Student: The target is a chromosomal replication initiator DnaA C-terminal domain-containing protein from a marine sediment metagenome: MVSKVISNKMQNKLPKNIKNILRKVKELVGDIETNKHLKHLLVYLLIKEGYKIKDIATSLNLTRQGVFGISKKIHKNLVTDHLYRIWLNYIKINLFP

The starting nanobody, numbered sequentially rather than by an antibody scheme, is: QVQLAESGGGLVQAGGSLRLSCAASGRTSGIKVMGWFRQAPGKERDFVAGIIVSSGSTYYADSVKGRFTITRDNYKNTLYLQMDSLKPEDTAVYYCKGFAFDEDLDEYYSVWGQGTLVTVSS

The predicted pose of the binder on its target:
Amino acid sequence: MVSKVISNKMQNKLPKNIKNILRKVKELVGDIETNKHLKHLLVYLLIKEGYKIKDIATSLNLTRQGVFGISKKIHKNLVTDHLYRIWLNYIKINLFP
Amino acid sequence: QVQLAESGGGLVQAGGSLRLSCAASGRTSGIKVMGWFRQAPGKERDFVAGIIVSSGSTYYADSVKGRFTITRDNYKNTLYLQMDSLKPEDTAVYYCKGFAFDEDLDEYYSVWGQGTLVTVSS
């Protein structure tokens, strides 16, 4: 479901930009809680935009090691598939104008 | 999954035109990106053009910009490549490629067509 209403305490610790990105993801491309691969793509994009690993992990309920592992897997796929790169760039442009 | 079938290749003189087609069948609702690639003898398979299915946004290799046009017919699930001002260096086997999401496997995947030969004589 929606990542269970984020508590007020967690909302105060989250970067405001990540909360806005999560909302835009749901509107634009779908719910990351029901689409694991969309969640993984988002992790990769947030890292490339310079977000801290700690903040990504907290926001998406992942461990820091999990965030790193996801990023490496996505990067490997990107170097081998040009259409994957086009798709990811399309998502990136719509999330980070 | 998706199956792709190209057609429209052939022999053409330099300066001429050809239109390639790529018919998509099967579970086509999951397709996110389609594109054309080409492989000249002794060379790697190179990107030519791509299109985002949902938005129609297009992408071209520098070597073909202004000469090639990628389009897609949503009703027919058919991808086209209009190739104008053809040069001998455009000689290659042209491949259609699809990038799709498989809802059953919760995975993205790619699929290739069989290829169609384009020969541009001088």
């Amino acid at each position: 479901m929606v990542s269970k209403v984020i508590s007020n305490k967690m909302q105060n610790k989250l970067p405001k930009n990540i909360k806005n990105i999560l909302r835009k993801v749901k509107e634009l491309v779908g719910d990351i809680e029901t689409n694991k691969h969309l969640k993984h793509l988002l992790v990769y994009l947030l890292i490339k935009e310079g977000y801290k690993i700690k903040d990504i992990a907290t926001s998406l309920n992942l461990t820091r090691q999990g965030v790193f592992g996801i990023s490496k897997k996505i990067h490997k796929n990107l170097v081998t598939d040009h259409l994957y790169r086009i798709w990811l760039n399309y998502i990136k442009i719509n999330l980070f104008p | 999954q998706v199956q792709l079938a190209e057609s429209g290749g052939g022999l053409v003189q330099a300066g001429g035109s050809l239109r390639l087609s790529c018919a998509a069948s099967g579970r086509t609702s999951g397709i996110k990106v389609m594109g054309w690639f080409r492989q000249a003898p002794g060379k790697e398979r190179d990107f030519v053009a791509g299109i985002i299915v949902s938005s129609g946004s297009t992408y071209y290799a520098d070597s073909v910009k202004g000469r090639f046009t990628i389009t897609r017919d949503n009703y027919k699930n058919t991808l086209y490549l209009q190739m104008d001002s053809l040069k001998p260096e455009d000689t290659a086997v042209y491949y259609c490629k699809g990038f799709a999401f498989d809802e059953d496997l919760d995975e993205y995947y790619s699929v290739w067509g069989q290829g169609t030969l384009v020969t541009v004589s001088s």

Tutor: All the structures and effects we discuss come from computation, not from experiment.

Student: What does V33L/F101W/D106S/Y108F do to the nanobody?

Tutor: Val33 in CDR1 rests on the target's Leu83, Ile86 and Trp87. In CDR3, Phe101 touches target Asn35, Asp106 makes a backbone hydrogen bond to target His37, and Tyr108 hydrogen-bonds to target Trp87. The calculation strongly disfavors this mutant. It yields no reliable pose, so crowding by the larger leucine and tryptophan is only a guess.

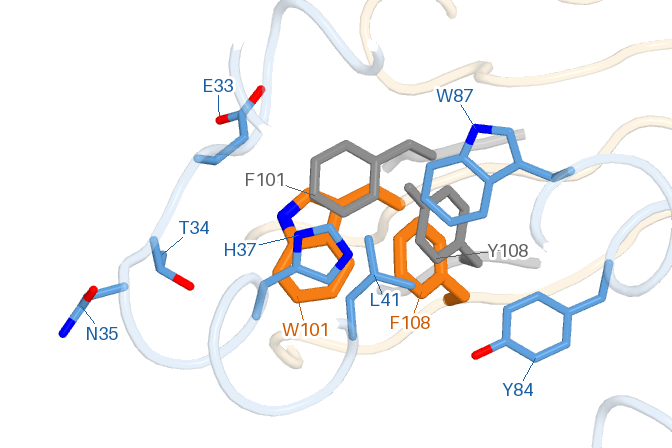
Y108F and F101W near target Asn35, His37 and Trp87, with old side chains gray, new ones orange and target residues blue. Each close-up shows one of several predicted models, with close polar atoms joined by dashes; a bond that most other predictions lack is treated as absent in the text.

Student: How about F99L/E103Y/L105R/D106P, all in CDR3?

Tutor: Phe99 lies against the target's Leu83, Tyr84 and Trp87, while binder Glu103 and Leu105 have no steady partners and Asp106 has its backbone bond. This mutant is favored and becomes the reference. Leu99 keeps the same neighbors, Tyr103 grazes target Ile32 and Thr34, and Arg105 takes over the backbone bond to target His37. Pro106 meets target Lys36 and His40, and binder Glu107 gains a salt bridge to target Lys73. Proline may steady the loop, though its effect isn't isolated.

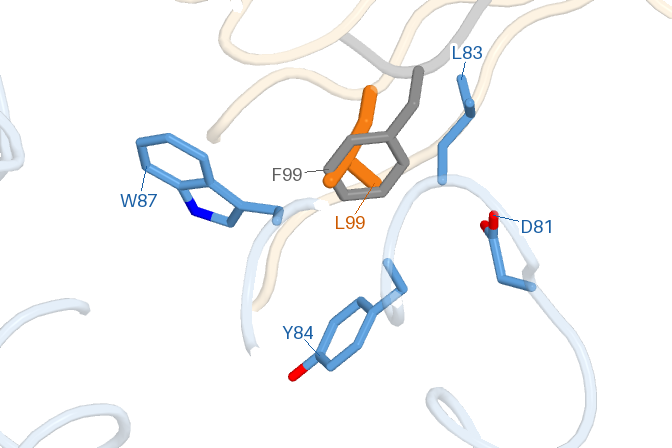
F99L beside target Leu83, Tyr84 and Trp87.

Student: And adding G30R/I52V/Y108T?

Tutor: Gly30 in CDR1 brushes target Ile32, and Ile52 in CDR2 contacts target Trp87 and Tyr90. Tyr108 packs broadly and hydrogen-bonds to target Glu33 and Trp87. The substitutions are predicted to stabilize the complex, and all are carried forward. Arg30 has no steady partner, Val52 keeps target Tyr90, and Thr108 keeps target Tyr84. Elsewhere, binder Val33, Ser54 and Phe101 gain contacts with target Ile86, Tyr90 and Trp87, respectively, so smaller side chains may let their neighbors settle closer.

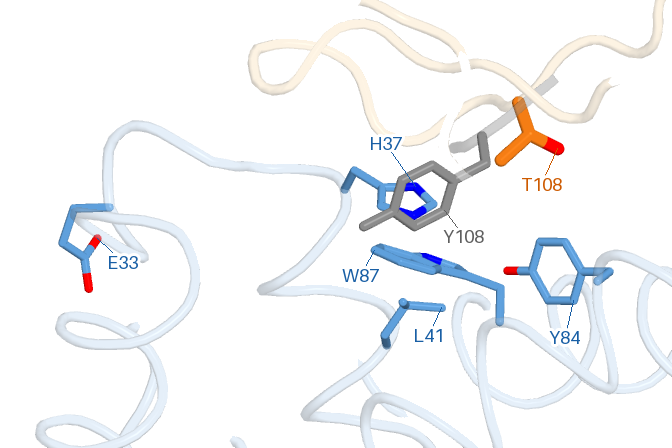
Y108T with target Glu33, Tyr84 and Trp87.

Student: What happens with G35M/S55E/Y59W/F101Y?

Tutor: Gly35 in CDR1 just reaches target Leu83. In CDR2, Ser55 leans on target Tyr90 and Tyr59 on target Ile86, while binder Phe101 contacts target His37 and Trp87. A large destabilization is predicted, with no dependable structure. Methionine may not fit where glycine was, but the other substitutions could matter too.

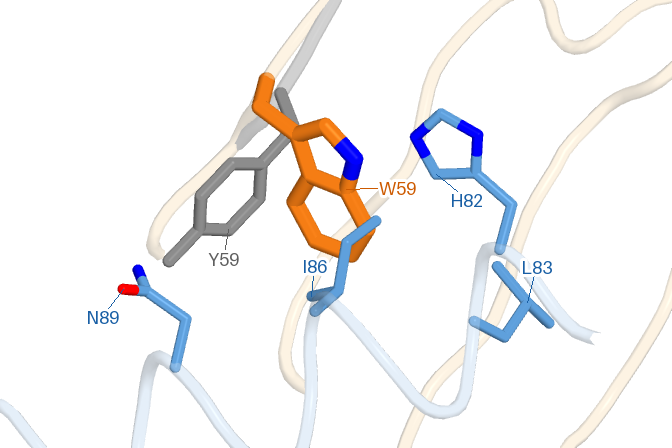
Y59W laid onto the reference pose, near target His82, Ile86 and Asn89.

Student: What about G35H/R105S/T108A?

Tutor: Binder Gly35 skims target Leu83, Arg105 now only brushes target Lys36 and His37, and Thr108 rests on target Tyr84. This combination is heavily disfavored, and its placement is uncertain. Position 35 may again lack room, or alanine may be too small to replace threonine's packing.

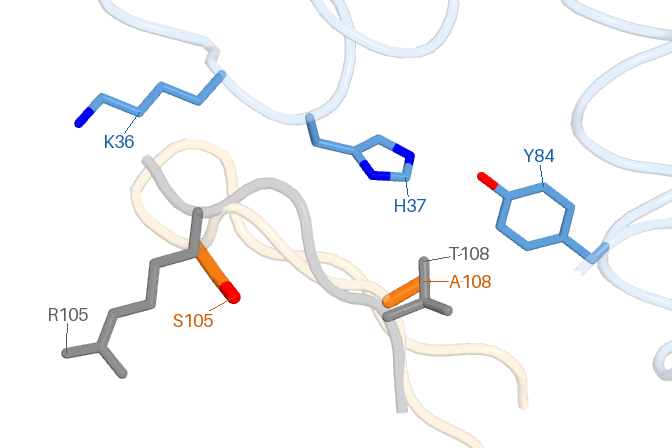
T108A and R105S overlaid on the reference pose, with target Lys36, His37 and Tyr84.

Student: How does V52Y/Y59S/D104Q fare?

Tutor: Val52 and Tyr59 cover the target's Tyr90 and Ile86, a helical turn apart, and Asp104 in CDR3 grazes target Thr34 and Lys36. The mutant is predicted to destabilize the complex greatly. No trustworthy pose emerges, but enlarging one CDR2 side chain while shrinking another plausibly spoils the fit along that helix.

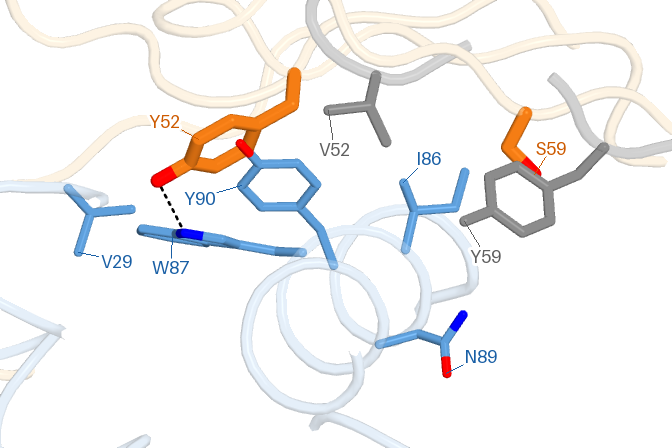
V52Y and Y59S near target Ile86, Trp87 and Tyr90.

Student: And V33I/Y59L/D104Y/S110V?

Tutor: Binder Val33 and Tyr59 share target Ile86, binder Asp104 is peripheral, and Ser110 in CDR3 hydrogen-bonds to target Asp81. The calculation strongly disfavors the set and leaves its contacts unresolved. Valine has no hydroxyl to offer the aspartate, which is one possible cost.

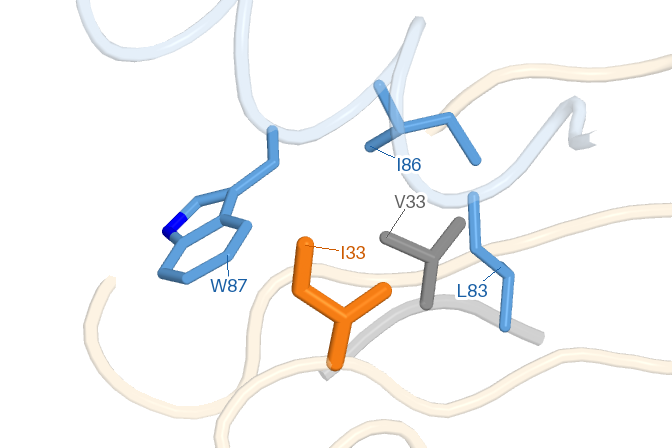
V33I against target Leu83, Ile86 and Trp87.

Student: What comes of V33T/Y103E/P106N?

Tutor: Val33 sits on the target's hydrophobic patch of Leu83, Ile86 and Trp87. In the reference, Tyr103 touches target Asn35 and pairs backbone to backbone with target Lys36. Pro106 contacts target Lys36 and His40, with a backbone bond to His37. This mutant is sharply disfavored. Thr33 retains only target Trp87, Asn106 only target Lys36, and Glu103 loses steady contact, suggesting that both parts of the interface loosen.

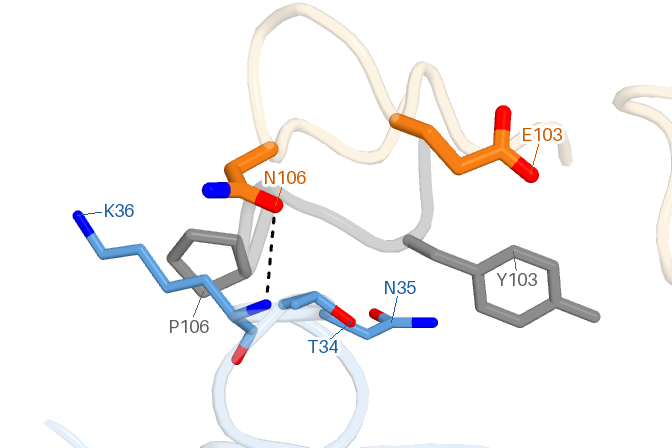
P106N and Y103E near target Thr34, Asn35 and Lys36, with the old binder laid onto the new pose.

Student: What about G50K/S55T/F101W/S110G?

Tutor: Gly50 in CDR2 lightly touches target Ile86, Ser55 meets target Tyr90, Phe101 lies on target His37 and Trp87, and Ser110 bonds to target Asp81. The predicted complex is much less stable, with no clear arrangement. Lysine or tryptophan might be too bulky, and glycine removes the hydroxyl at binder position 110.

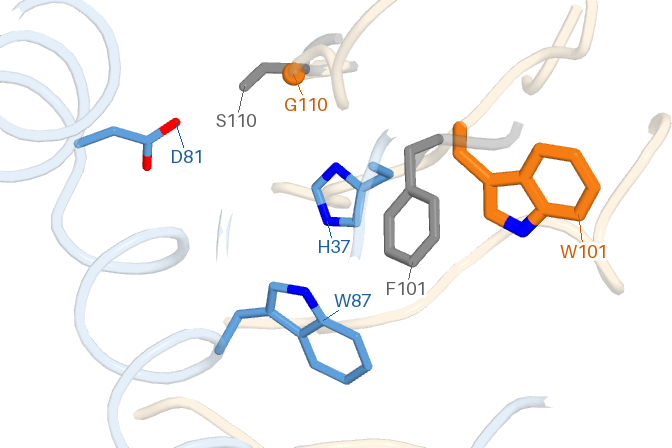
F101W and S110G placed on the reference pose, with target His37, Asp81 and Trp87.

Student: And S54I/S57T/Y59L/F101Y?

Tutor: In CDR2, Ser54 hydrogen-bonds to target Tyr90, Ser57 has no steady partner, and Tyr59 contacts target Ile86. Phe101 spans target His37 and Trp87. The calculation favors this mutant, making it the reference. Ile54 now packs against target Tyr90, Leu59 keeps target Ile86, and Thr57 stays free. Tyr101 preserves the ring's contacts and adds a hydrogen bond to target Asn35. That bond and the nonpolar packing may both help. Y59L and F101Y each appeared in disfavored mutants, so a group's outcome cannot be assigned to every member.

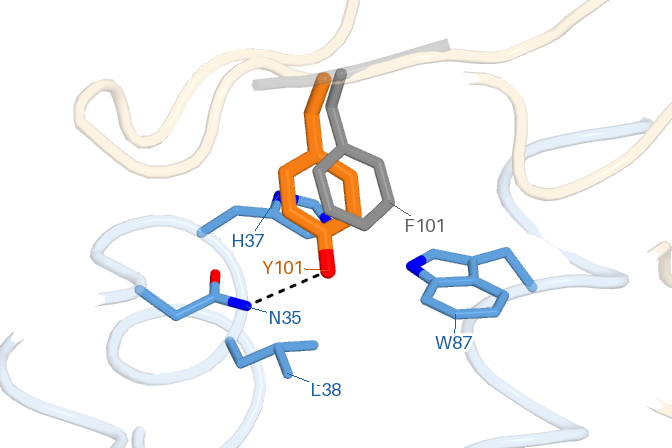
F101Y among target Asn35, His37, Leu38 and Trp87.

Student: What does S55A/G98L/R105Y/E107T do?

Tutor: Ser55 touches target Tyr90, while CDR3's Gly98, Arg105 and Glu107 make only glancing contacts. Strong destabilization is predicted. Ala55 keeps its partner, and the other new side chains contribute little contact. However, binder Tyr101, Tyr103 and Pro106 lose their hydrogen bonds to target Asn35, Lys36 and His37, although Tyr101 gains one to target Trp87. Residues with little direct contact may therefore maintain the shape of CDR3.

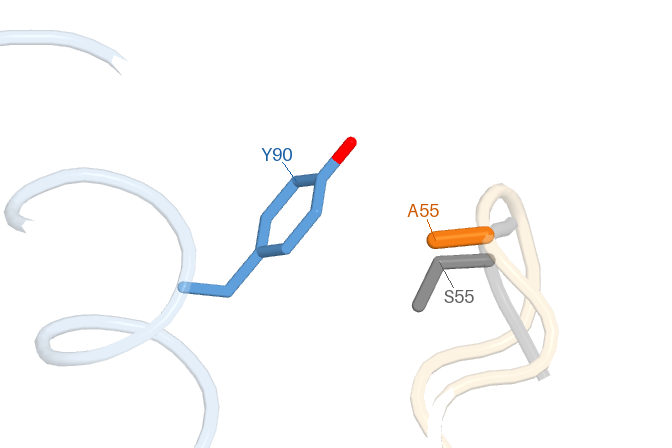
S55A beside target Tyr90.

Student: How about K32T/V33A/L99A/P106Q?

Tutor: The binder's Lys32, Val33 and Leu99 all contact target Trp87, and Pro106 sits against target Lys36 and His40. The mutant is disfavored by a wide margin and cannot be placed reliably. Shortening those side chains around the tryptophan probably removes hydrophobic packing, and losing proline may add to the cost.

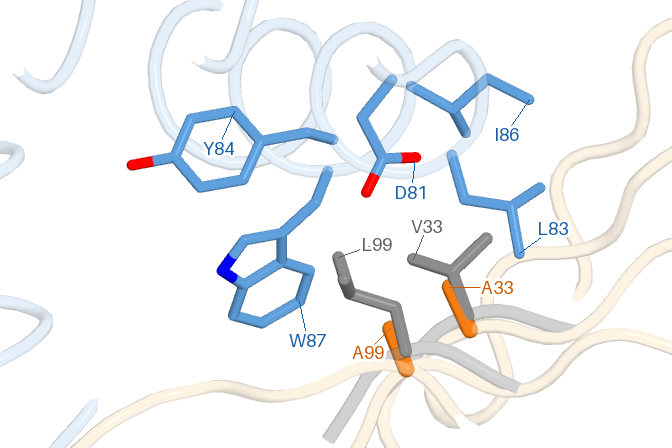
L99A and V33A superimposed on the reference pose, near target Leu83, Tyr84, Ile86 and Trp87.

Student: And G98D/L99E/Y103L/S110I?

Tutor: Gly98 grazes target Leu83, and Leu99 covers target Leu83, Tyr84 and Trp87. Tyr103 and Ser110 hydrogen-bond to target Lys36 and Asp81, respectively. These substitutions are predicted to destabilize the complex severely. There is no credible pose to inspect, but new carboxylates would be expected to suit a hydrophobic patch beside an aspartate poorly.

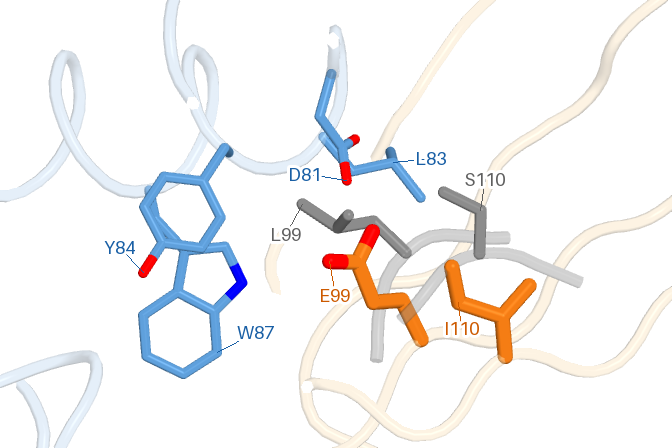
L99E and S110I with target Asp81, Leu83, Tyr84 and Trp87.

Student: What happens with Y103Q/D104E/R105Y/P106Q?

Tutor: This CDR3 stretch follows target Asn35, Lys36 and His37, with backbone bonds from Tyr103 and Pro106 and faint contacts between them. The calculation strongly disfavors the replacement. Both bonds vanish: Gln103 merely brushes target Thr34, Gln106 keeps only target Lys36, and the middle pair has no steady contact. Binder Tyr101 also leaves target Trp87. A more flexible loop without proline could explain this.

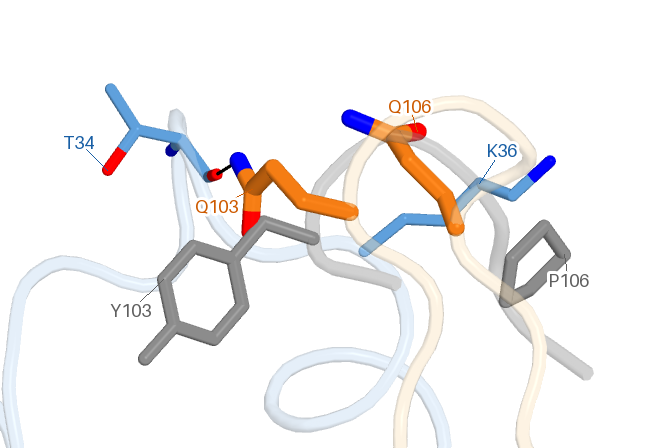
P106Q and Y103Q near target Thr34 and Lys36, with the old binder overlaid on the new pose.

Student: What about G35K/D104E/T108D?

Tutor: Binder Gly35 and Asp104 scarcely reach target Leu83 and Lys36, while Thr108 rests on target Tyr84. Predicted stability falls steeply, and the geometry is uncertain. Putting charges beside the target's leucine and tyrosine may cost hydration without supplying a partner.

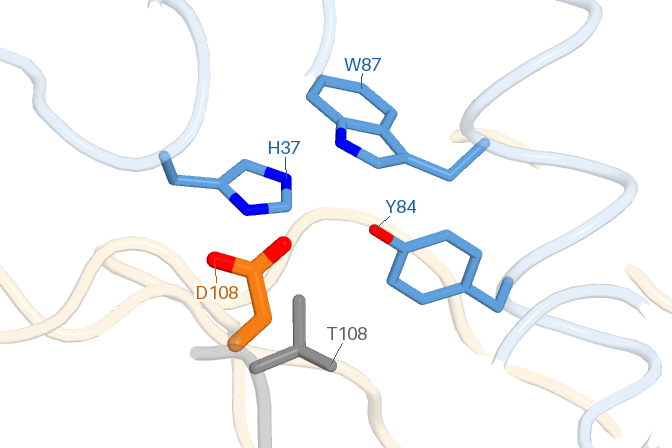
T108D laid onto the reference pose, with target His37, Tyr84 and Trp87.

Student: And V33T/L99F/Y103E?

Tutor: Binder Val33 and Leu99 share target Leu83 and Trp87, and Tyr103 has its backbone bond to target Lys36. Predicted stability is essentially unchanged, so the reference stays. Thr33 hydrogen-bonds to the backbone of target Leu83, Phe99 keeps leucine's partners, and Glu103 preserves tyrosine's contacts, including the backbone bond, which needs no particular side chain. V33T and Y103E were disfavored alongside P106N, which casts suspicion on losing proline, although the mutants differ elsewhere too.

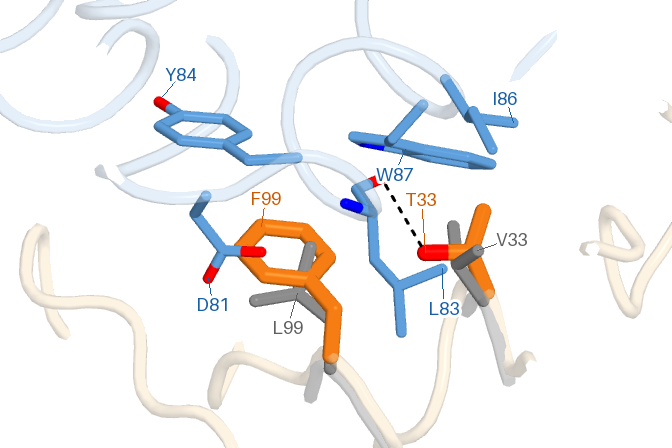
L99F and V33T against target Leu83, Tyr84, Ile86 and Trp87.

Student: How does K32Y/G50K/Y101N/P106F fare?

Tutor: Lys32 contacts target Trp87, and Gly50 skims target Ile86. Tyr101 bridges target Asn35, His37 and Trp87, while Pro106 meets target Lys36, His37 and His40. The mutant is heavily disfavored, without a dependable pose. Losing the aromatic ring and proline's constraint could be responsible, as could crowding from the larger residues.

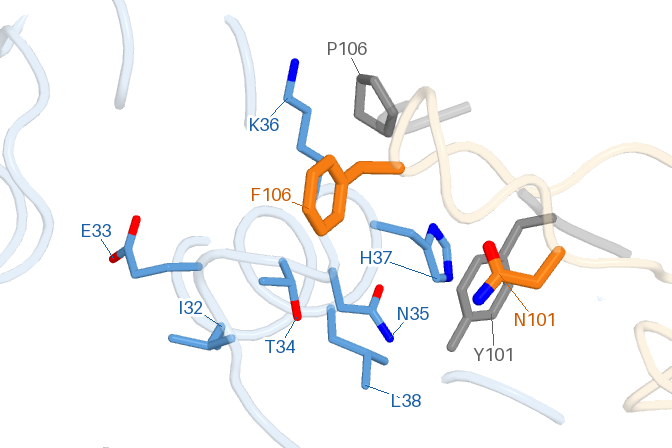
Y101N and P106F placed on the reference pose, near target Asn35, Lys36 and His37.

Student: Which design comes out best overall?

Tutor: The one carrying G30R/I52V/S54I/S57T/Y59L/F99L/F101Y/E103Y/L105R/D106P/Y108T. The calculation favors it greatly over the start and models its interface confidently. Its sequence is: QVQLAESGGGLVQAGGSLRLSCAASGRTSRIKVMGWFRQAPGKERDFVAGIVVISGTTLYADSVKGRFTITRDNYKNTLYLQMDSLKPEDTAVYYCKGLAYDYDRPETYSVWGQGTLVTVSS

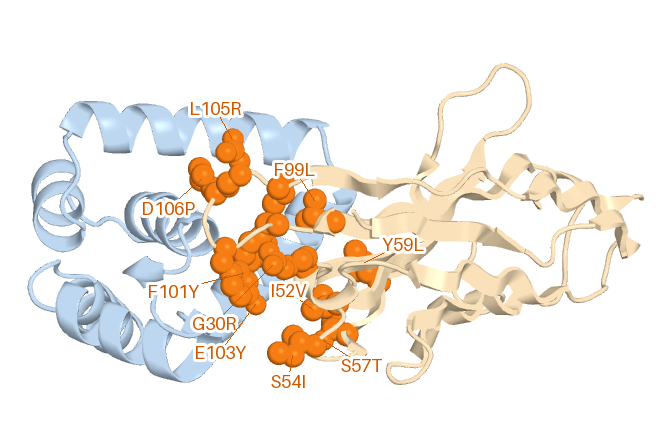
The whole final complex, with the target pale blue, the binder pale orange and side chains that differ from the start as orange spheres.

Student: So what does this target want from a binder?

Tutor: The predictions favor nonpolar cover for the target helix bearing Leu83, Tyr84, Ile86, Trp87 and Tyr90. The binder supplies it through Val33, Val52, Ile54, Leu59 and Leu99, supported by Lys32, a compact Thr108 and framework Phe37 and Phe47. Threonine at 33 and phenylalanine at 99 are tolerated in at least one combination. At the patch's edge, target Asp81 takes a salt bridge from binder Lys97 and a hydrogen bond from Ser110.

They also favor a CDR3 that follows target Asn35 to His37, with a hydrogen-bonding aromatic at binder position 101, a backbone bond from 103 and proline at 106. Mutants that replace that proline or Ser110, enlarge the binder's glycines at 35, 50 or 98, or make position 99 tiny or acidic are all disfavored. Those substitutions always come with others, so treat them as likely risks rather than individually established effects.